# Mutating a minibinder against mouse Tudor-interacting repair regulator protein

Target, Tudor-interacting repair regulator protein: MSTTTVPELKQISREEAMRLGPGWSHSCHAMLYAANPGQLFGRIPMRFSVLMQMRFDGLLGFPGGFVDRRFWSLEDGLNRVLGLGLGGLRLTEADYLSSHLTEGPHRVVAHLYARQLTLEQLHAVEISAVHSRDHGLEVLGLVRVPLYTQKDRVGGFPNFLSNAFVSTAKYQLLFALKVLNMMPSEKLAEALASATEKQKKALEKLLPPSS

Starting binder: MKLKKYSKDDRKLIAQQLYIYKRKGLDKELEAENSKGEKFEFSKKEIKEILKEYSLEELLKIIKER

Modelled complex:
Amino acid sequence: MSTTTVPELKQISREEAMRLGPGWSHSCHAMLYAANPGQLFGRIPMRFSVLMQMRFDGLLGFPGGFVDRRFWSLEDGLNRVLGLGLGGLRLTEADYLSSHLTEGPHRVVAHLYARQLTLEQLHAVEISAVHSRDHGLEVLGLVRVPLYTQKDRVGGFPNFLSNAFVSTAKYQLLFALKVLNMMPSEKLAEALASATEKQKKALEKLLPPSS
Amino acid sequence: MKLKKYSKDDRKLIAQQLYIYKRKGLDKELEAENSKGEKFEFSKKEIKEILKEYSLEELLKIIKER
Repeated sequence: MSTTTVPELKQISREEAMRLGPGWSHSCHAMLYAANPGQLFGRIPMRFSVLMQMRFDGLLGFPGGFVDRRFWSLEDGLNRVLGLGLGGLRLTEADYLSSHLTEGPHRVVAHLYARQLTLEQLHAVEISAVHSRDHGLEVLGLVRVPLYTQKDRVGGFPNFLSNAFVSTAKYQLLFALKVLNMMPSEKLAEALASATEKQKKALEKLLPPSS
Repeated sequence: MKLKKYSKDDRKLIAQQLYIYKRKGLDKELEAENSKGEKFEFSKKEIKEILKEYSLEELLKIIKER
């Protein structure tokens, strides 16, 4: 009936996901993050640094990819896709965070892993990524997600949320920030509302005024 | 236990998030929604009590229950 609402992704348990039939594809991705005690311009707390990548197709996503469950555990498949590109970092079952069903005609269950690093370790991952074979090809670069919001209520996280994200990555980011207590639910909602309003205002400026 | 009233799959979903909370020392509210759209909400107070009741090992047992 309604095609104007954006349906929320449905969470399923890991075991339920493993019981999905052969028509389902499994994707595994990693959210790497670190506490960051720094302040932008000496006054705006950074609080955390979270890594995402700009993909070849211009979409933001997490490191990872599809895993052939016929041959690989979720963790082994994820680590094979990551290869050496993240400094040899290996995700384990303890890093598993959630599984969500995707929307649309393609049946994909998206699994997210989250690993907290020290800030120094995060820097090492960024350095390693620049030297990977994928750099400048499939992965145009790593970016840090701005989790702060400037006084105009748009700069920072709201502007970041206005970018295009691959598949489930936007929802997974928001879910992880909430679950891991990296951002209060109220701030997440405010940032989404501000991003939506910004997009609406931008479209209004492109359209001719009636006068 | 409080989790017994939930279906097997729902218990696992809730237990996975509780496991994360316990490992990271979090005691905030918990909100989850299963694949059928059913929502499960626990206040911060309820989460504090539940986390006292379950060990990491007990949560893992629920998560891995056949």

All structures and binding outcomes here are computed predictions, not assay measurements.

## Round 1

Glutamine in place of the binder's Lys28 likely makes binding neither tighter nor looser. This loop lysine hydrogen-bonds to the backbone of target Lys178 and rests against Val179 and Asn181. Glutamine bonds to the backbones of both Lys178 and Val179, suggesting that the positive charge is dispensable. The starting design remains the parent sequence.

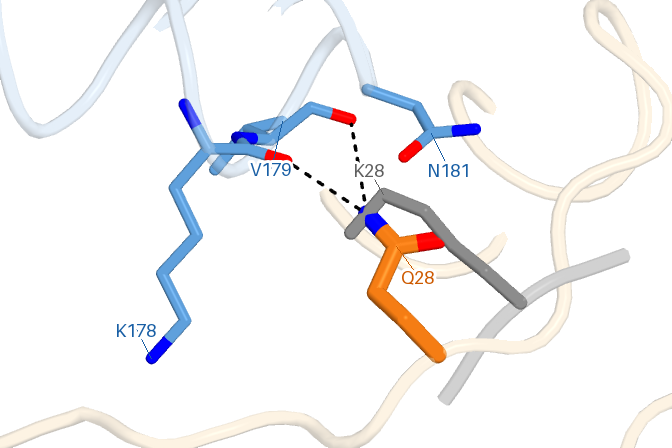
Glutamine (orange) in place of Lys28 (gray), with target Lys178, Val179 and Asn181 (blue). In every panel, a dashed line is a polar contact in that particular model; the text follows the consensus of the predictions, so the two can differ.

## Round 2

With tyrosine in place of Gln16, valine in place of Ile20 and leucine in place of Glu29, the predicted complex weakens greatly. In the parent's first helix, Gln16 bonds to the backbone of target Tyr96 and Ile20 lies against target Leu97, while loop residue Glu29 only grazes the target. The variant cannot be placed reliably, perhaps because the helix fits less well, and is dropped.

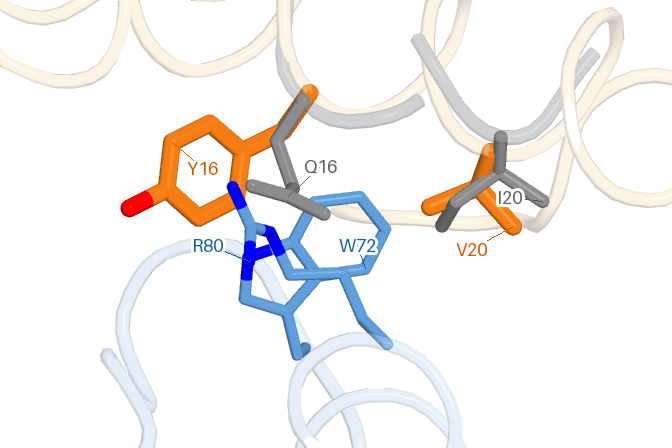
Tyrosine in place of Gln16 and valine in place of Ile20, with the parent overlaid on the new pose and target Trp72 and Arg80 shown.

## Round 3

The variant with glutamate in place of Lys28 is predicted to bind far worse. No dependable binding mode emerges. Since neutral glutamine is tolerated, a negative charge probably suits the backbone carbonyls around target Lys178 and Val179 poorly. The binder keeps Lys28.

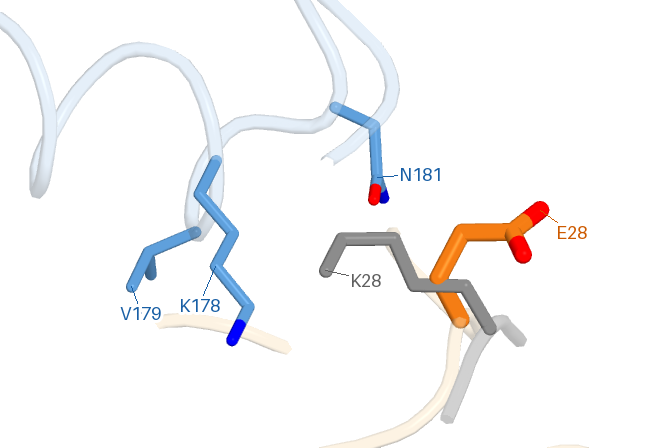
Glutamate in place of Lys28, with target Lys178, Val179 and Asn181.

## Round 4

Tyrosine in place of Gln17 likely makes a much tighter binder. From the first helix, glutamine leans only on target Val179. Tyrosine keeps that contact, adds packing against target Phe175 and Gln11, and hydrogen-bonds to Gln11. A large side chain with a polar tip appears to suit this partly hydrophobic, partly polar patch. The variant becomes the parent sequence.

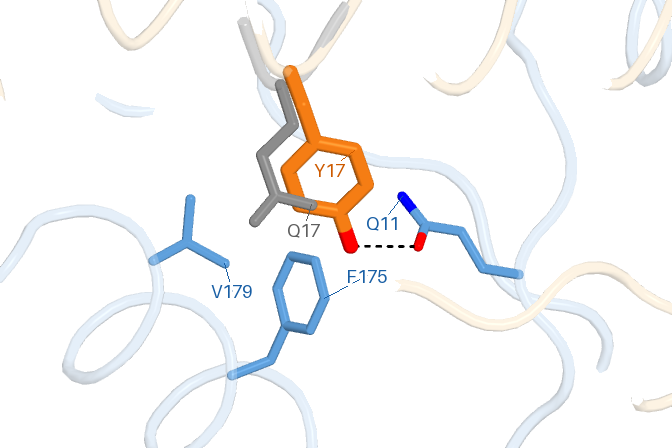
Tyrosine in place of Gln17, with target Gln11, Phe175 and Val179.

## Round 5

With glutamine in place of Glu33 and histidine in place of Ser35, the modelled complex holds about as before. Glutamine removes a strand's negative charge near target Glu8 but makes little contact. In the adjoining loop, histidine keeps the backbone bond to target Gln11, nestles against Lys10, Ile12 and Leu101, and hydrogen-bonds to Glu16. Contacts lost elsewhere, including binder Lys24's bond to target Tyr33, may offset these gains. Neither mutation is kept.

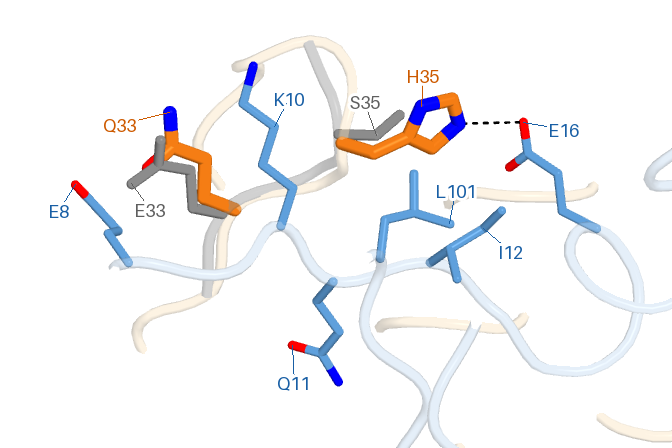
Glutamine in place of Glu33 and histidine in place of Ser35, with target Glu8, Lys10, Gln11, Ile12, Glu16 and Leu101.

## Round 6

The variant with glutamine in place of Lys28 and tryptophan in place of Glu31 is expected to bind far worse. It has no trustworthy pose and is discarded. Binder Glu31, on the first strand, forms a salt bridge with target Lys178 that tryptophan cannot make. This is the likelier cause, since Gln28 alone is tolerated, albeit in an earlier parent sequence.

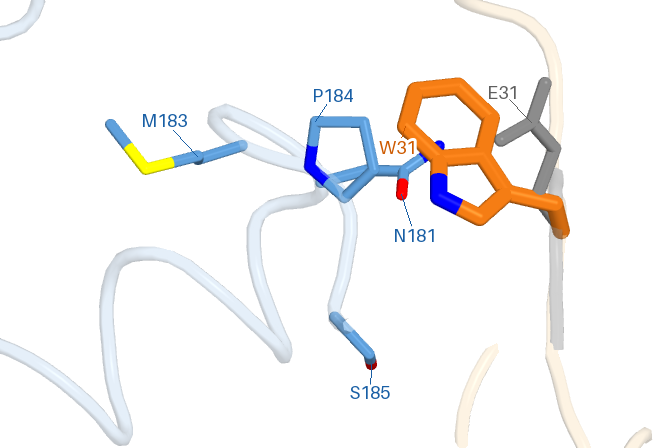
Tryptophan in place of Glu31, with the parent overlaid on the new pose and target Asn181, Met183, Pro184 and Ser185 shown.

## Round 7

Tyrosine in place of Asp9 and phenylalanine in place of Tyr21 likely make a much looser binder. On the first helix, Tyr9 gains a bond to the backbone of target Gln11 but gives up aspartate's salt bridge with target Arg19. Binder residue 21 hardly reaches target Val179 either way. The lost bridge is a plausible but untested cause, and the parent sequence stands.

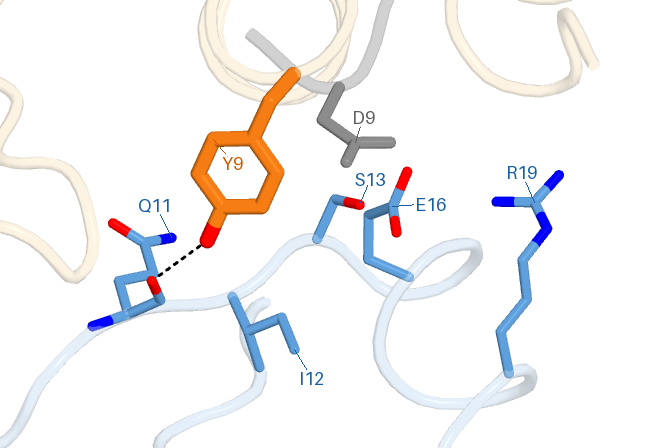
Tyrosine in place of Asp9, with target Gln11, Glu16 and Arg19.

## Round 8

Owing to alanine in place of Lys28, the predicted complex weakens sharply. The binder's position becomes uncertain, and the mutation is dropped. A methyl group cannot reproduce lysine's bond to the backbone of target Lys178 or its reach toward Asn181. Taken with the glutamine and glutamate results, this suggests a need for a long, polar, non-acidic side chain.

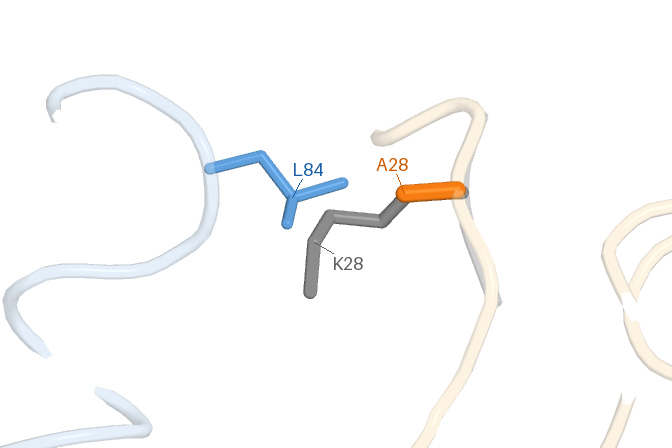
Alanine in place of Lys28, with the parent overlaid on the new pose and target Leu84 shown.

## Round 9

The variant with glutamate in place of Lys12, methionine in place of Gln16 and histidine in place of Asn34 is computed to bind far worse. In the parent sequence, Lys12 pairs with target Glu15, Gln16 bonds to the backbone of target Arg14, and Asn34 just brushes target Gln11. Charge repulsion and a lost hydrogen bond could both contribute, but there is no reliable pose to check. All three are set aside.

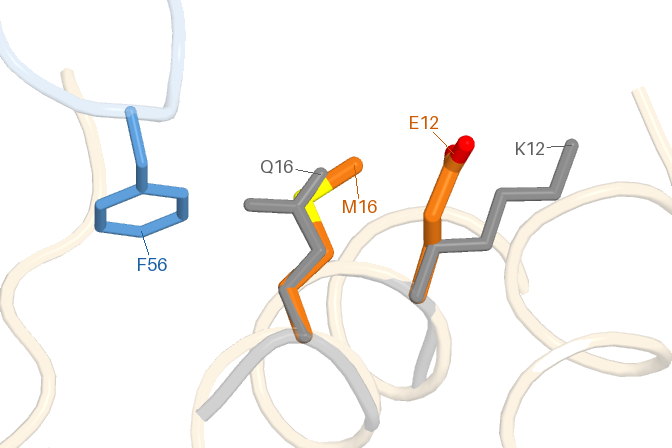
Glutamate in place of Lys12 and methionine in place of Gln16, with the parent overlaid on the new pose and target Phe56 shown.

## Round 10

Isoleucine in place of Leu13 and aspartate in place of Ser35 likely loosen binding slightly. On the first helix, isoleucine extends leucine's contact with target Gln11 to Ile12 and Ser13. Aspartate retains the backbone bond to Gln11 but brings a negative charge near target Glu16, which may outweigh the added packing. The parent sequence is unchanged.

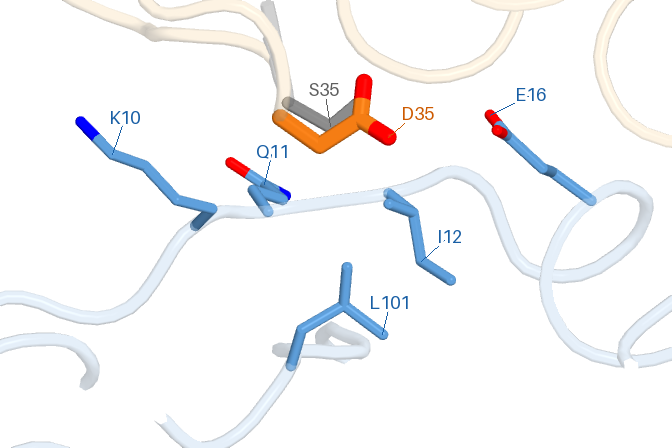
Aspartate in place of Ser35, with target Gln11, Ile12 and Glu16.

## Round 11

With tryptophan in place of Gln16, asparagine in place of Lys28 and tyrosine in place of Lys64, the modelled complex weakens severely. The mutations put bulk where glutamine bonds to the target backbone, shorten the side chain reaching target Lys178, and remove the third helix's salt bridge to target Glu93. Without a credible pose, their effects cannot be separated. None is carried forward.

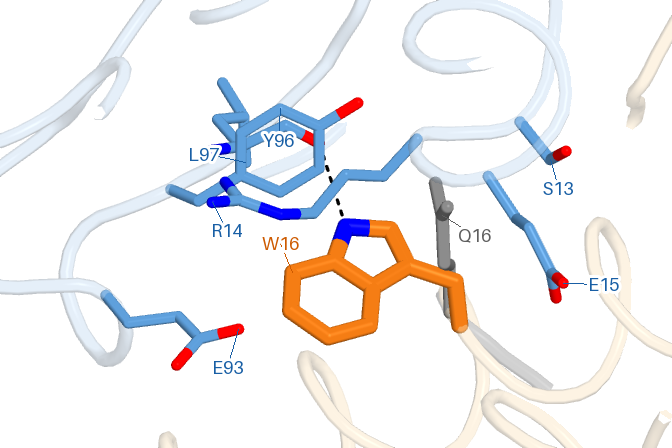
Tryptophan in place of Gln16, with target Ser13, Arg14, Glu15, Glu93, Tyr96 and Leu97.

## Round 12

The variant with asparagine in place of Ser35 is predicted to bind about the same. The backbone bond to target Gln11 persists, and a contact with target Ile12 appears. Binder Lys28 loses its hydrogen bond, so that bond alone may not explain the sensitivity of position 28. The parent sequence keeps serine.

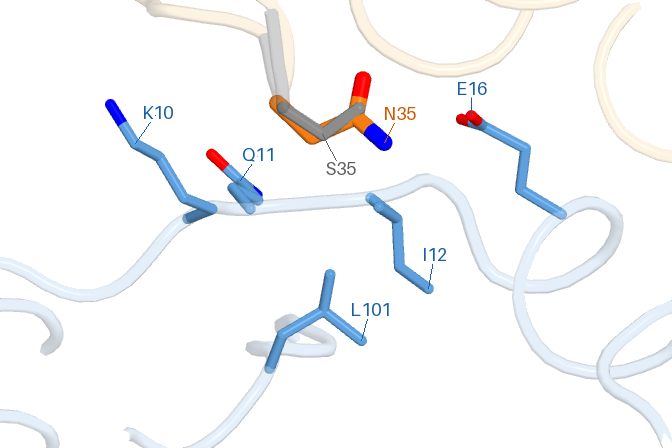
Asparagine in place of Ser35, with target Gln11, Ile12 and Glu16.

## Round 13

Alanine in place of Asp9 and tryptophan in place of Lys39 likely make a far looser binder. No convincing complex is modelled, and both are dropped. Binder Lys39, on the second strand, has no consistent target contact, so suspicion again falls on losing the bridge to target Arg19, though tryptophan could also disturb the fold.

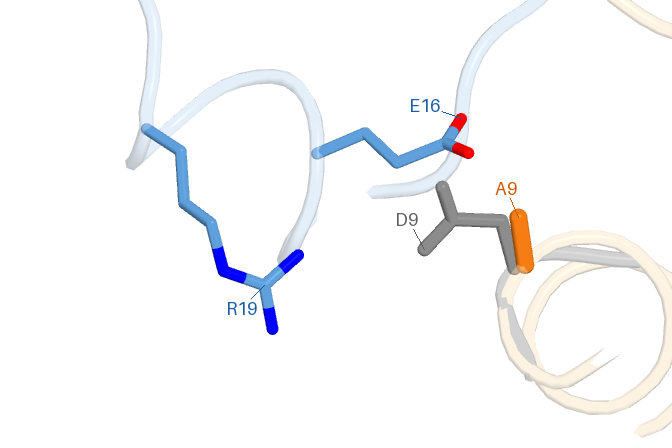
Alanine in place of Asp9, with target Glu16 and Arg19.

## Round 14

Owing to isoleucine in place of Leu13 and arginine in place of Tyr17, the predicted complex strengthens. Isoleucine again spreads across target Gln11, Ile12 and Ser13. Arginine, like tyrosine, hydrogen-bonds to Gln11 and lies against target Phe175 and Val179, its long chain apparently standing in for the ring. Binder Gln16 also switches its backbone partner from target Arg14 to Tyr96. Neither mutation is tested alone, and both enter the parent sequence.

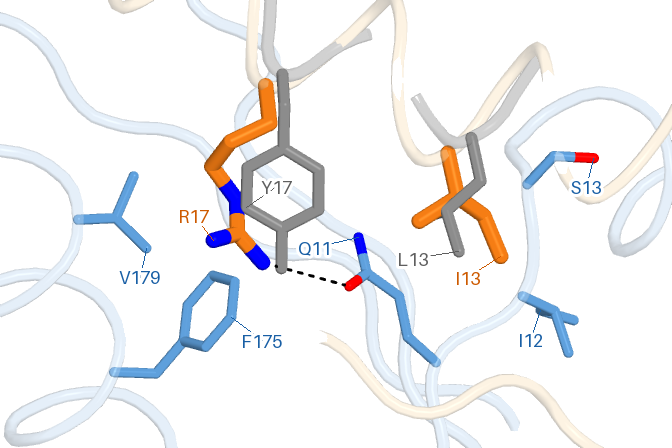
Isoleucine in place of Leu13 and arginine in place of Tyr17, with target Gln11, Ile12, Ser13, Phe175 and Val179.

## Round 15

The variant with glutamine in place of Lys12, histidine in place of Ser35 and alanine in place of Ile63 is expected to bind better. Glutamine trades the salt bridge with target Glu15 for a hydrogen bond to target Ser13. Histidine keeps serine's bonds and adds packing against target Ile12, Glu16 and Leu101. Alanine, on the third helix, only skims Glu15, but its smaller size may let binder Arg66 form its new salt bridge there. Credit goes to the combination, which is carried forward.

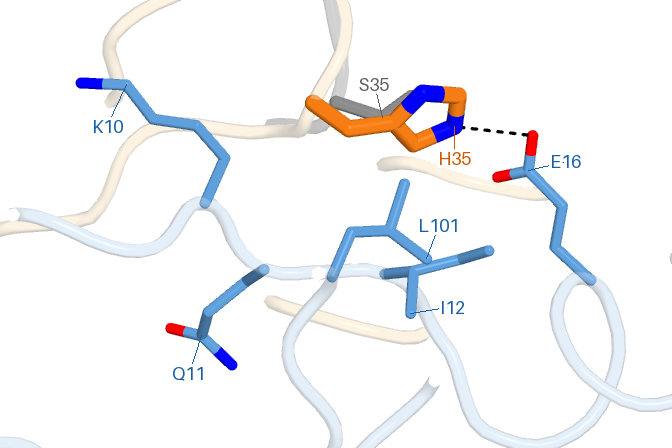
Histidine in place of Ser35, with target Lys10, Gln11, Ile12, Glu16 and Leu101.

## What the target wants

The best design, from round 15, carries Gln12, Ile13, Arg17, His35 and Ala63 and is predicted to bind far better than the start.

Final binder: MKLKKYSKDDRQIIAQRLYIYKRKGLDKELEAENHKGEKFEFSKKEIKEILKEYSLEELLKIAKER

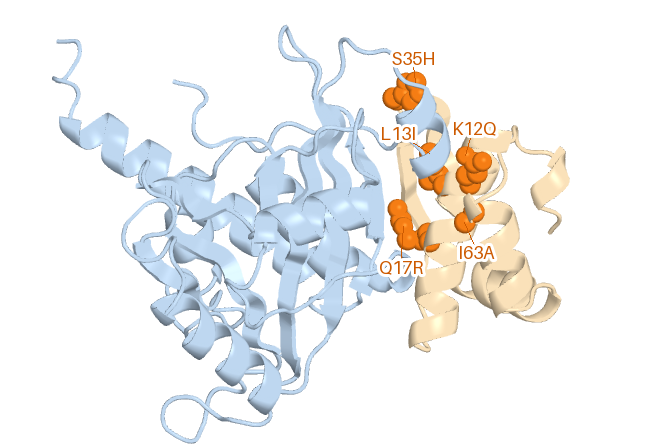
The final complex, with the target pale blue, the binder pale orange and mutated side chains as orange spheres.

The predictions favor a large, polar-tipped side chain at binder position 17, tyrosine or arginine, linking target Gln11 to the hydrophobic patch at Val179. In combination with other mutations, they also favor Ile13, Gln12 and His35 along the target's Gln11 to Glu16 stretch. Binder position 35 bonds through its backbone and accepts several neutral polar residues, while position 28 does best with lysine or glutamine.

On evidence from combined mutations, the predictions also favor keeping binder Asp9 and Glu31 opposite target Arg19 and Lys178, and binder Gln16 and Ile20 against target Tyr96 and Leu97. They disfavor alanine or glutamate at position 28 and, less certainly, acids at 12 or 35 and aromatic or nonpolar side chains at 16.